# Side-chain replacements in a minibinder against a Roadblock/LAMTOR2 domain

The target is a Roadblock/LAMTOR2 domain-containing protein.

Target sequence: MVSRLGLVLKELNENGNFRASLFATSTGLVLASQKEEGIDERVVAAMGSLLSESSTKAAEELNLSDVTSMKIKYKEDYIIMRNIIINENTQFLLAILAKLPSSEEIERYMDQLLDWAEENSKGELEKLTSL

Starting binder sequence: SIPRKFEQLAEIAASFGDVSDAGKGNLAAFLAAELGIPVDDARDLVLTLAHHPGDPELRARAQRTFERGMRAAQ

The predicted pose of the binder on its target:
């Protein structure tokens, strides 16, 4: 049986040509992921935990509200994280690893795909919290 | 109600059938925190329900374990 979260990540990677994508708990535990063949599962897990720790620690130290997104540009690669807020007590992370976009147009398309993925995953994420 | 929560848990666990055991373990850790039950119990429940969704004996055993854990957590 293929999970709804897994289907969303598969579509996300196919349409965006992303190298990896994941949904994680607010503490960085990966619930679902899709990755290209050469990427190690441990790398995906590390990305989830590092993104969670970095975003929450910055907000705590600076006394900020909840993080909404984080973007990290590397020389040839790009990581984008979105915080999906279900309610005031429960949040999940959506993140991708991609090639650095060659234009602003491509970067905007990536954001549109992430908007789509967030919209199409909220129902399933809500089920996890309604127990 | 505790029986309805079990039905929802079983549906969620079954929907993670194609996720790796590590991912199922992470789901279990999340659910344990949400439900207030021991993480080892949540792991056993999730793995049992995801790997054996059509086995009525294992489901009944899981349900008894779940309901016992939920009542103890009150």
């Amino acid at each position: 049986m293929v999970s709804r979260l897994g289907l969303v990540l598969k579509e996300l990677n196919e349409n965006g040509n992303f190298r990896a994508s994941l949904f994680a708990t607010s503490t960085g535990l990966v619930l679902a992921s899709q990755k290209e063949e050469g990427i190690d599962e441990r790398v995906v897990a590390a990305m989830g935990s590092l993104l969670s720790e970095s975003s929450t620690k910055a907000a705590e130290e600076l006394n900020l509200s909840d993080v909404t997104s984080m973007k990290i540009k590397y020389k040839e690669d790009y990581i984008i994280m979105r915080n999906i807020i279900i309610n005031e007590n429960t949040q999940f992370l959506l993140a991708i690893l991609a090639k650095l976009p060659s234009s602003e147009e491509i970067e905007r398309y990536m954001d549109q795909l992430l908007d789509w993925a967030e919209e199409n995953s909220k129902g399933e994420l809500e089920k996890l919290t309604s127990l | 109600s505790i029986p309805r929560k079990f039905e929802q848990l079983a549906e969620i666990a079954a929907s993670f059938g194609d996720v790796s055991d590590a991912g199922k373990g992470n789901l279990a850790a999340f659910l344990a925190a949400e439900l207030g039950i021991p993480v080892d119990d949540a792991r056993d429940l999730v793995l049992t329900l995801a790997h054996h969704p059509g086995d009525p004996e294992l489901r009944a055993r899981a349900q008894r374990t779940f309901e016992r854990g939920m009542r103890a957590a009150q």

Every structure here is predicted, and every effect on binding is computed from those structures rather than measured.

## Round 1: glycine 23 to histidine

Q: The starting binder is the first template, meaning the best design so far. Its Gly23, in helix 2, grazes target Val30. What does histidine do here?

A: The variant is less likely to bind, by the model, so the template stays. No reliable pose emerges, leaving the cause unclear.

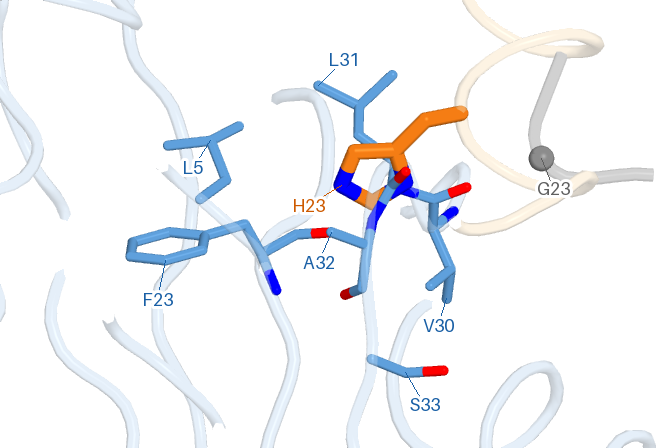
Glycine 23 to histidine overlaid on the template's pose, with the old residue gray, the new one orange and target residues, including Val30 through Ser33, blue. These views use one predicted model apiece and draw its polar contacts as dashes; only those that persist from model to model count as bonds in the text.

## Round 2: leucine 9 to valine

Q: Binder Leu9, in helix 1, lightly contacts target Leu131. How does the smaller valine fare?

A: It is expected to reduce affinity sharply and is dropped. The model cannot place this binder with confidence. Valine is shorter and less suited to helices, so it may weaken the binder's own packing.

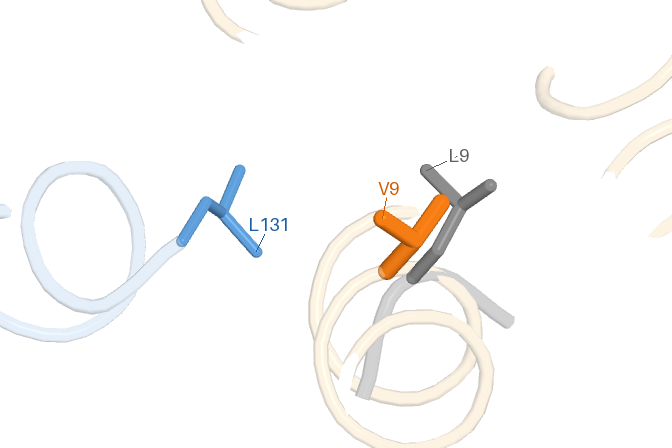
Leucine 9 to valine, beside target Leu131.

## Round 3: asparagine 26 to tryptophan

Q: In helix 2, binder Asn26 rests against target Leu29 and Val30 and hydrogen-bonds to the Val30 backbone. What happens with tryptophan?

A: Binding becomes far less likely, by the model, and Asn26 stays. The pose is uncertain, but a bulky ring probably cannot reproduce the small amide's backbone bond.

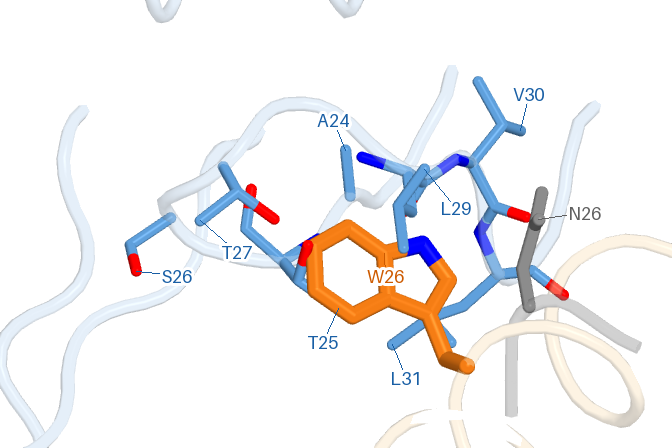
Asparagine 26 to tryptophan on the template's pose, near target Thr25, Leu29, Val30 and Leu31.

## Round 4: leucine 27 to phenylalanine

Q: Binder Leu27, in helix 2, lies against target Leu128. What does an aromatic replacement do?

A: A large drop in affinity is expected, so leucine remains. No dependable complex is predicted. Both residues are hydrophobic, which suggests that the ring's size or shape is the problem.

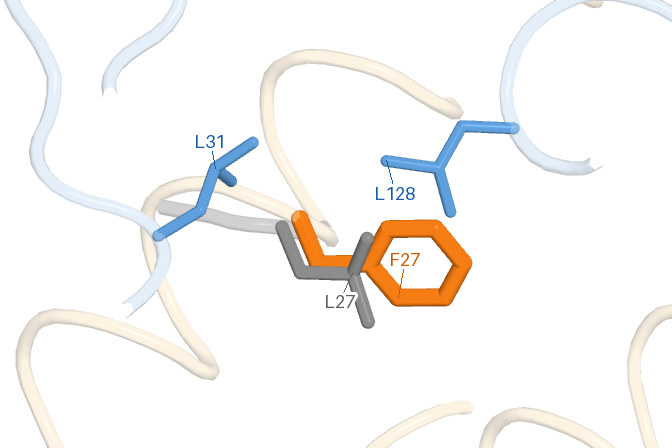
Leucine 27 to phenylalanine on the template's pose, with target Leu31 and Leu128.

## Round 5: isoleucine 12 to glutamate

Q: From helix 1, binder Ile12 meets target Leu128 and Leu131. How does glutamate compare?

A: By the model, this variant is far less likely to bind, and it is discarded. Its placement is unresolved. Burying a charge against leucines would probably cost favorable interactions with water and return little.

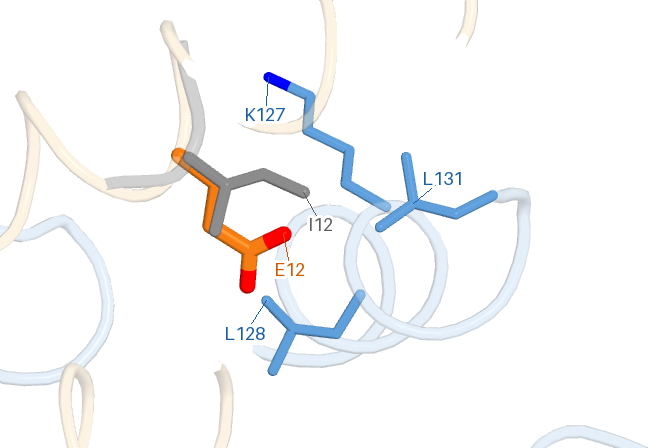
Isoleucine 12 to glutamate on the template's pose, with target Lys127, Leu128 and Leu131.

## Round 6: phenylalanine 30 to glutamine

Q: Binder Phe30, in helix 2, sits among target Thr25, Phe92 and Leu128. What follows from using glutamine?

A: The replacement is expected to reduce affinity greatly and is rejected. No trustworthy pose results. A flexible, polar amide is presumably a poor substitute for a ring on this largely nonpolar patch.

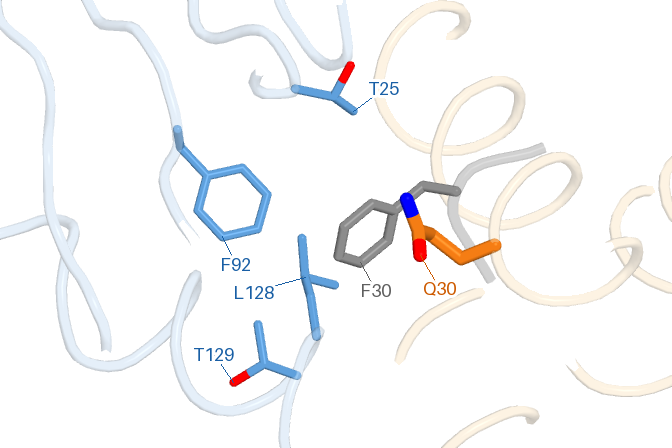
Phenylalanine 30 to glutamine on the template's pose, among target Thr25, Phe92, Leu128 and Thr129.

## Round 7: alanine 14 to glutamine

Q: Binder Ala14, in helix 1, just brushes target Met1. What does the longer glutamine do?

A: The model makes binding much less likely, and alanine stays. The binder has no settled position, and alanine's faint contact does not explain so large an effect.

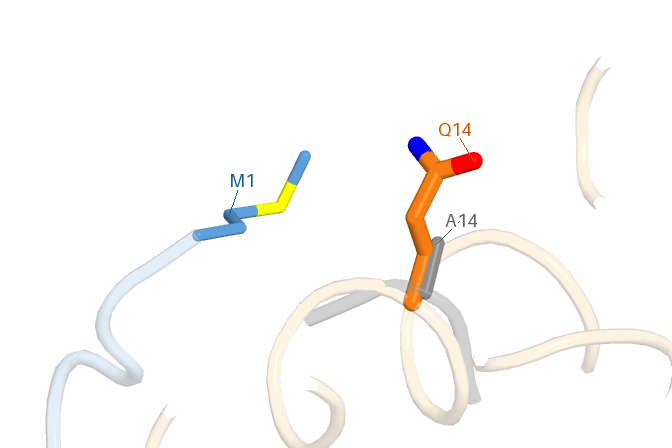
Alanine 14 to glutamine on the template's pose, near target Met1.

## Round 8: glutamate 34 to arginine

Q: Binder Glu34, in helix 2, has no consistent contact with the target. What comes of reversing its charge?

A: Arginine is expected to enhance affinity, and it enters the template. Arg34 hydrogen-bonds to target Thr90 and to the backbone of Thr129, against which it also rests. Binder Leu31 gains contact with target Leu131. Arginine's reach and hydrogen-bond donors probably engage oxygens that glutamate cannot.

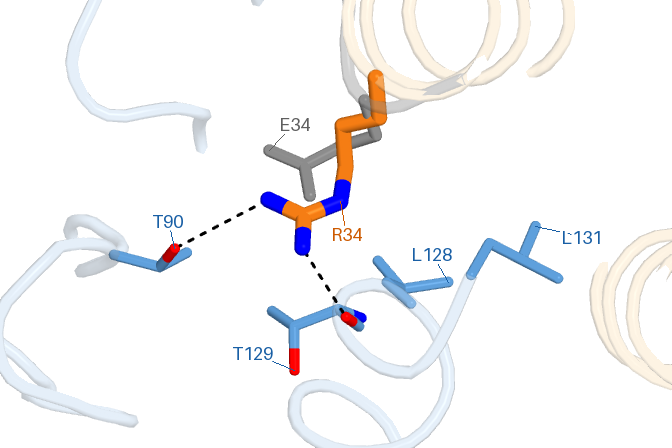
Glutamate 34 to arginine, with target Thr90, Leu128, Thr129 and Leu131.

## Round 9: asparagine 26 to arginine

Q: Binder Asn26 still contacts target Leu29 and Val30 and bonds to the Val30 backbone. How does arginine fare here?

A: It leaves the design far less likely to bind, by the model, and is not kept. No clear pose is found. Arginine can donate hydrogen bonds, but is probably too long to make this one.

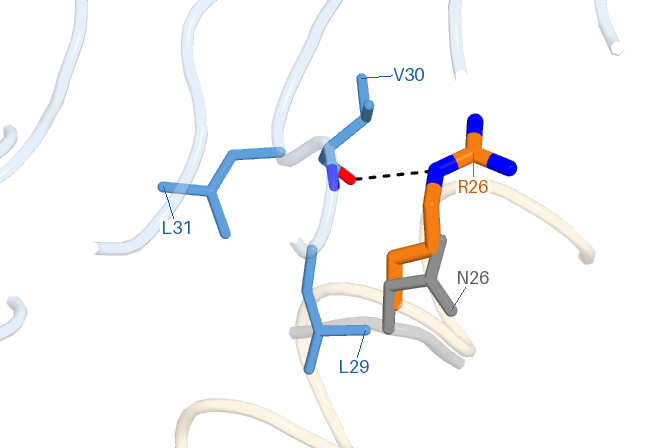
Asparagine 26 to arginine, beside target Leu29, Val30 and Leu31.

## Round 10: serine 15 to lysine

Q: In the template, Ser15 of helix 1 hydrogen-bonds to target Glu124. What does lysine do opposite this acid?

A: Expected affinity falls steeply, so serine remains. The predicted complex is unreliable. Although the charges are complementary, lysine may overshoot a partner that a short hydroxyl side chain already reaches.

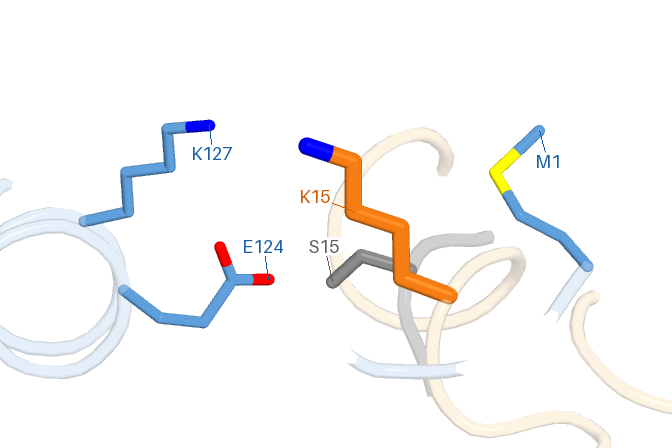
Serine 15 to lysine, with target Met1, Glu124 and Lys127.

## Round 11: leucine 27 to proline

Q: Binder Leu27 continues to touch target Leu128. What is the effect of proline?

A: The variant is much less likely to bind, by the model, and is set aside. It cannot be positioned reliably. Proline lacks a backbone amide hydrogen and probably distorts helix 2, besides giving up leucine's fit.

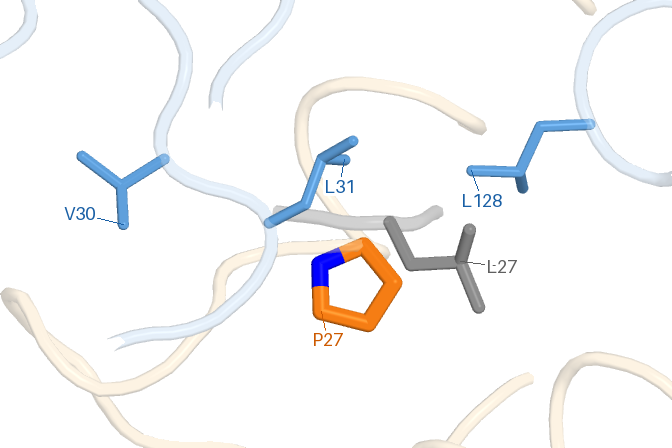
Leucine 27 to proline, near target Val30, Leu31 and Leu128.

## Round 12: glycine 23 to histidine

Q: In the template carrying Arg34, Gly23 skims target Val30 and Leu31. How does histidine fare in this background?

A: The design is more likely to bind, by the model, and His23 is carried forward. It lies along target Val30, Leu31, Ala32 and Ser33 and hydrogen-bonds to Glu41, plausibly filling space that glycine leaves empty.

The same replacement loses in round 1, and the two templates differ only at position 34. Perhaps Arg34 steadies the pose enough for histidine's contacts to form.

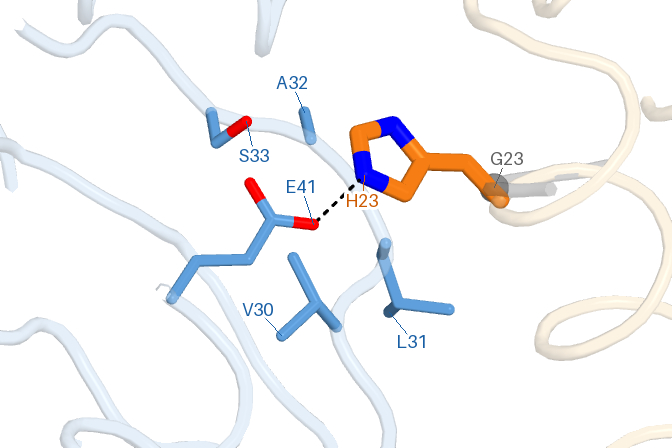
Glycine 23 to histidine, with target Val30 through Ser33 and Glu41.

## Round 13: alanine 33 to glutamate

Q: Binder Ala33, in helix 2, makes no lasting target contact. Does an acidic side chain matter here?

A: Expected affinity is about the same, and the template stands. Glu33 also stays clear of the target, which probably explains the result. Elsewhere, binder Val19 gains packing with target Ala32, while binder Asp18 loses packing with target Met1.

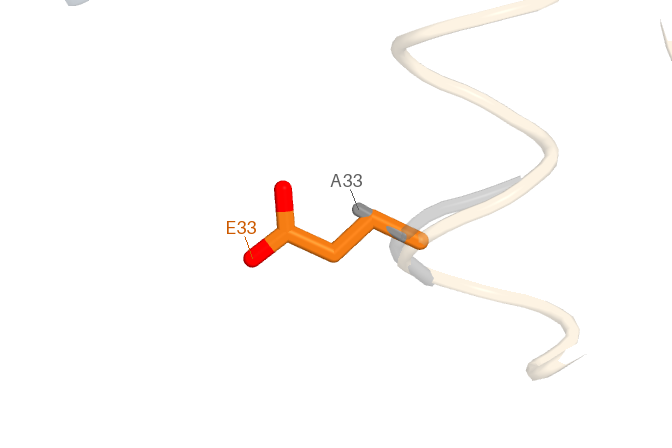
Alanine 33 to glutamate, with no target residue near enough to draw.

## Round 14: valine 19 to glutamate

Q: Binder Val19, in the loop between helices 1 and 2, only grazes target Ser3, Leu31 and Ala32. What does glutamate change?

A: The replacement is expected to enhance affinity and joins the template. Glu19 hydrogen-bonds to target Ser3 and fits against Ser3 and Ala32, so a longer, polar side chain seems to suit this spot. Meanwhile, binder Phe16 trades contact with target Leu5 and Leu128 for target Leu31.

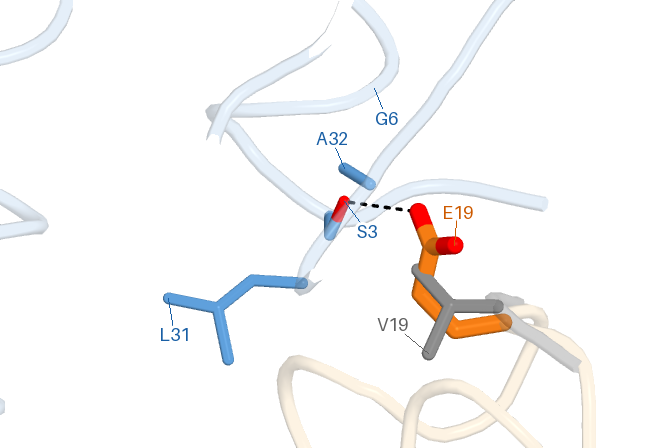
Valine 19 to glutamate, with target Ser3, Gly6, Leu31 and Ala32.

## Round 15: asparagine 26 to valine

Q: Binder Asn26 now leans on target Leu29 and retains its bond to the Val30 backbone. How does a small hydrophobic residue compare?

A: Valine makes binding less likely, by the model, and is dropped. It touches target Leu29, Val30 and Leu31, but its side chain cannot hydrogen-bond, and binder Phe30 loses contact with target Thr25. With rounds 3 and 9, this suggests that a precisely placed bond matters more here than added packing.

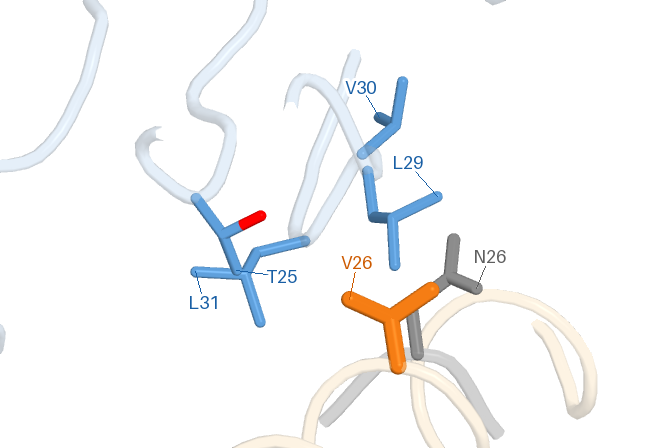
Asparagine 26 to valine, with target Thr25, Leu29, Val30 and Leu31.

## Round 16: leucine 35 to methionine

Q: Binder Leu35, in helix 2, rests on target Leu131. What happens with methionine?

A: The model finds binding about equally likely, so leucine stays. Met35 keeps the contact, probably because it is similarly sized and nonpolar. Binder Lys5 takes over from Gln8 against target Leu131, and binder Phe16 regains target Leu128.

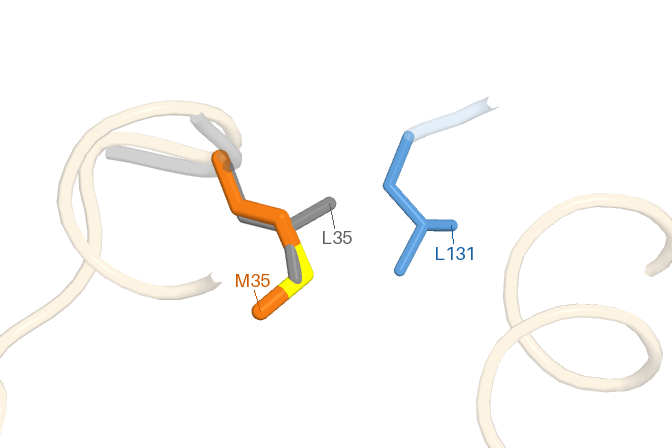
Leucine 35 to methionine, beside target Leu131.

## Round 17: leucine 31 to tyrosine

Q: The binder's own Leu31, in helix 2, contacts target Leu131. What does tyrosine do there?

A: Little change in affinity is expected, and the template is retained. Tyr31 touches target Leu128 and Leu131 and hydrogen-bonds to the Leu128 backbone. Binder Lys5 and Asn26 gain packing, and binder Leu27 shifts from target Leu128 to target Leu31. However, binder Ile12 loses target Leu131, and binder Ser15 loses its bond to target Glu124. Gains and losses may cancel.

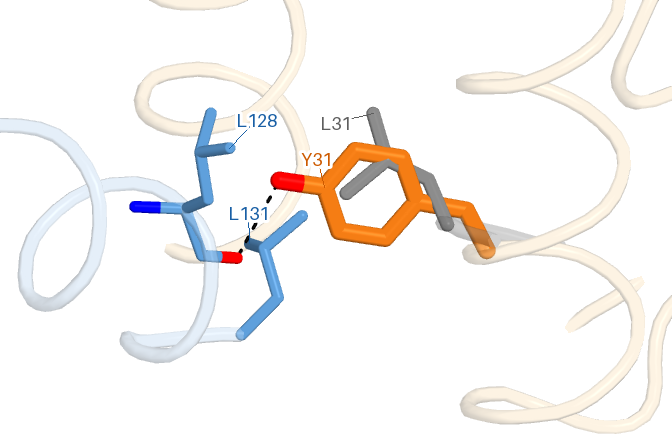
Leucine 31 to tyrosine, with target Leu128 and Leu131.

## Round 18: isoleucine 12 to tyrosine

Q: Binder Ile12 sits against target Leu128 and Leu131. How does a large aromatic side chain fare?

A: Tyrosine is expected to reduce affinity and is not adopted. It reaches target Leu5, Glu124, Lys127 and Leu128, and binder Lys5 bonds to the backbone of target Ser130. Yet Tyr12 lacks isoleucine's packing with target Leu131, and binder Gln8 moves from that residue to Lys127. Binder Ser15 and Phe16 lose target Glu124 and Leu31, respectively. The ring probably displaces its neighbors.

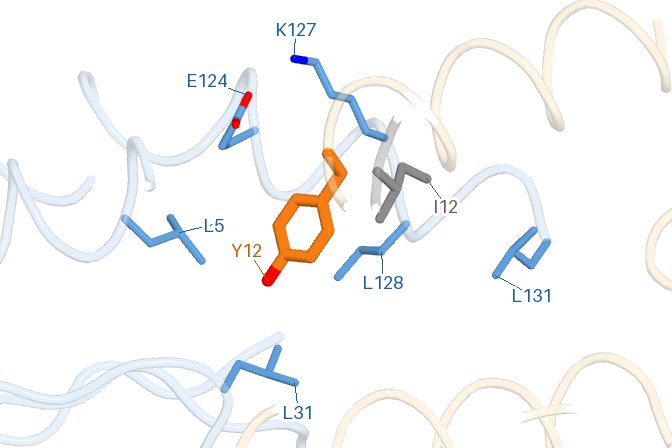
Isoleucine 12 to tyrosine, among target residues including Leu5, Glu124, Lys127 and Leu128.

## Round 19: glutamine 8 to arginine

Q: Binder Gln8, in helix 1, lies against target Leu131. What results from arginine?

A: The variant is about as likely to bind as the template, by the model, and glutamine stays. Arg8 touches target Ser130 as well as Leu131 but adds no hydrogen bond, which may be why it matters little.

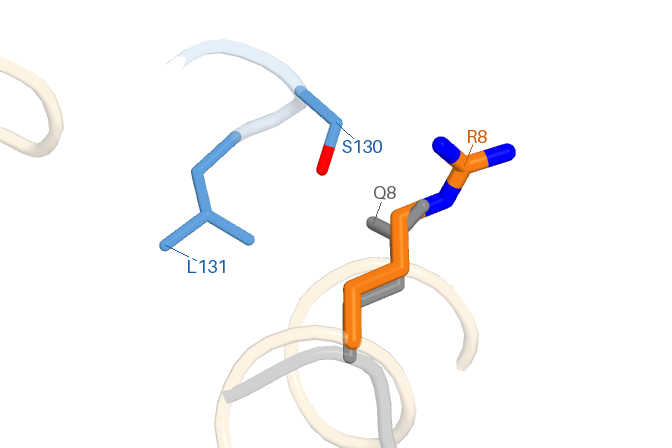
Glutamine 8 to arginine, beside target Ser130 and Leu131.

## The final design

The best design overall is the template from round 14. It combines glutamate 34 to arginine, glycine 23 to histidine and valine 19 to glutamate. Its interface is predicted with confidence, and by the model it is far more likely to bind than the starting design.

Final binder sequence: SIPRKFEQLAEIAASFGDESDAHKGNLAAFLAARLGIPVDDARDLVLTLAHHPGDPELRARAQRTFERGMRAAQ

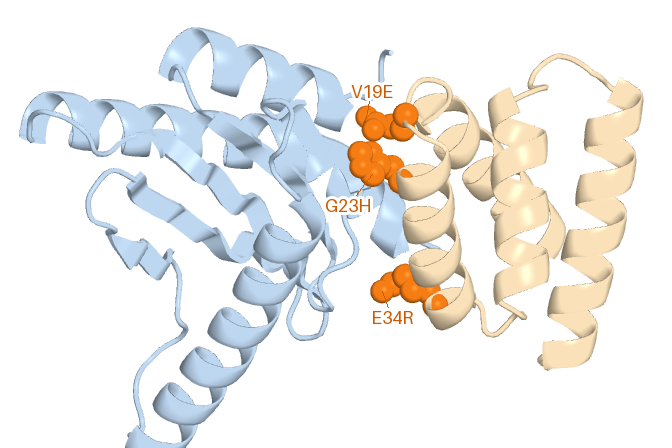
The whole final complex, with the target pale blue, the binder pale orange and side chains that differ from the start as orange spheres.

## What this target wants from a binder

The predictions favor a closely fitted hydrophobic center. Binder Ile12, Leu27 and Phe30 gather around target Leu128, with Phe30 also covering target Thr25 and Phe92. Binder Gln8, Leu9, Ile12, Leu31 and Leu35 surround target Leu131, while binder Phe16 meets target Leu31.

Around that center, they favor polar side chains of suitable reach. Short ones suit binder positions 15 and 26: serine for target Glu124 and asparagine for the target's Val30 backbone. Longer ones suit binder positions 19 and 34: glutamate for target Ser3 and arginine for target Thr90 and Thr129. With Arg34 present, binder His23 is favored against target Val30 through Ser33 and Glu41.

The replacements tried at binder positions 8, 31, 33 and 35 make little predicted difference. Elsewhere in the binder, the predictions argue against aromatic bulk at 12 or 27, glutamate at 12, proline at 27, glutamine at 30, lysine at 15 and giving up Asn26. They also disfavor valine at 9 and glutamine at 14, so a residue with little target contact is not necessarily free to change.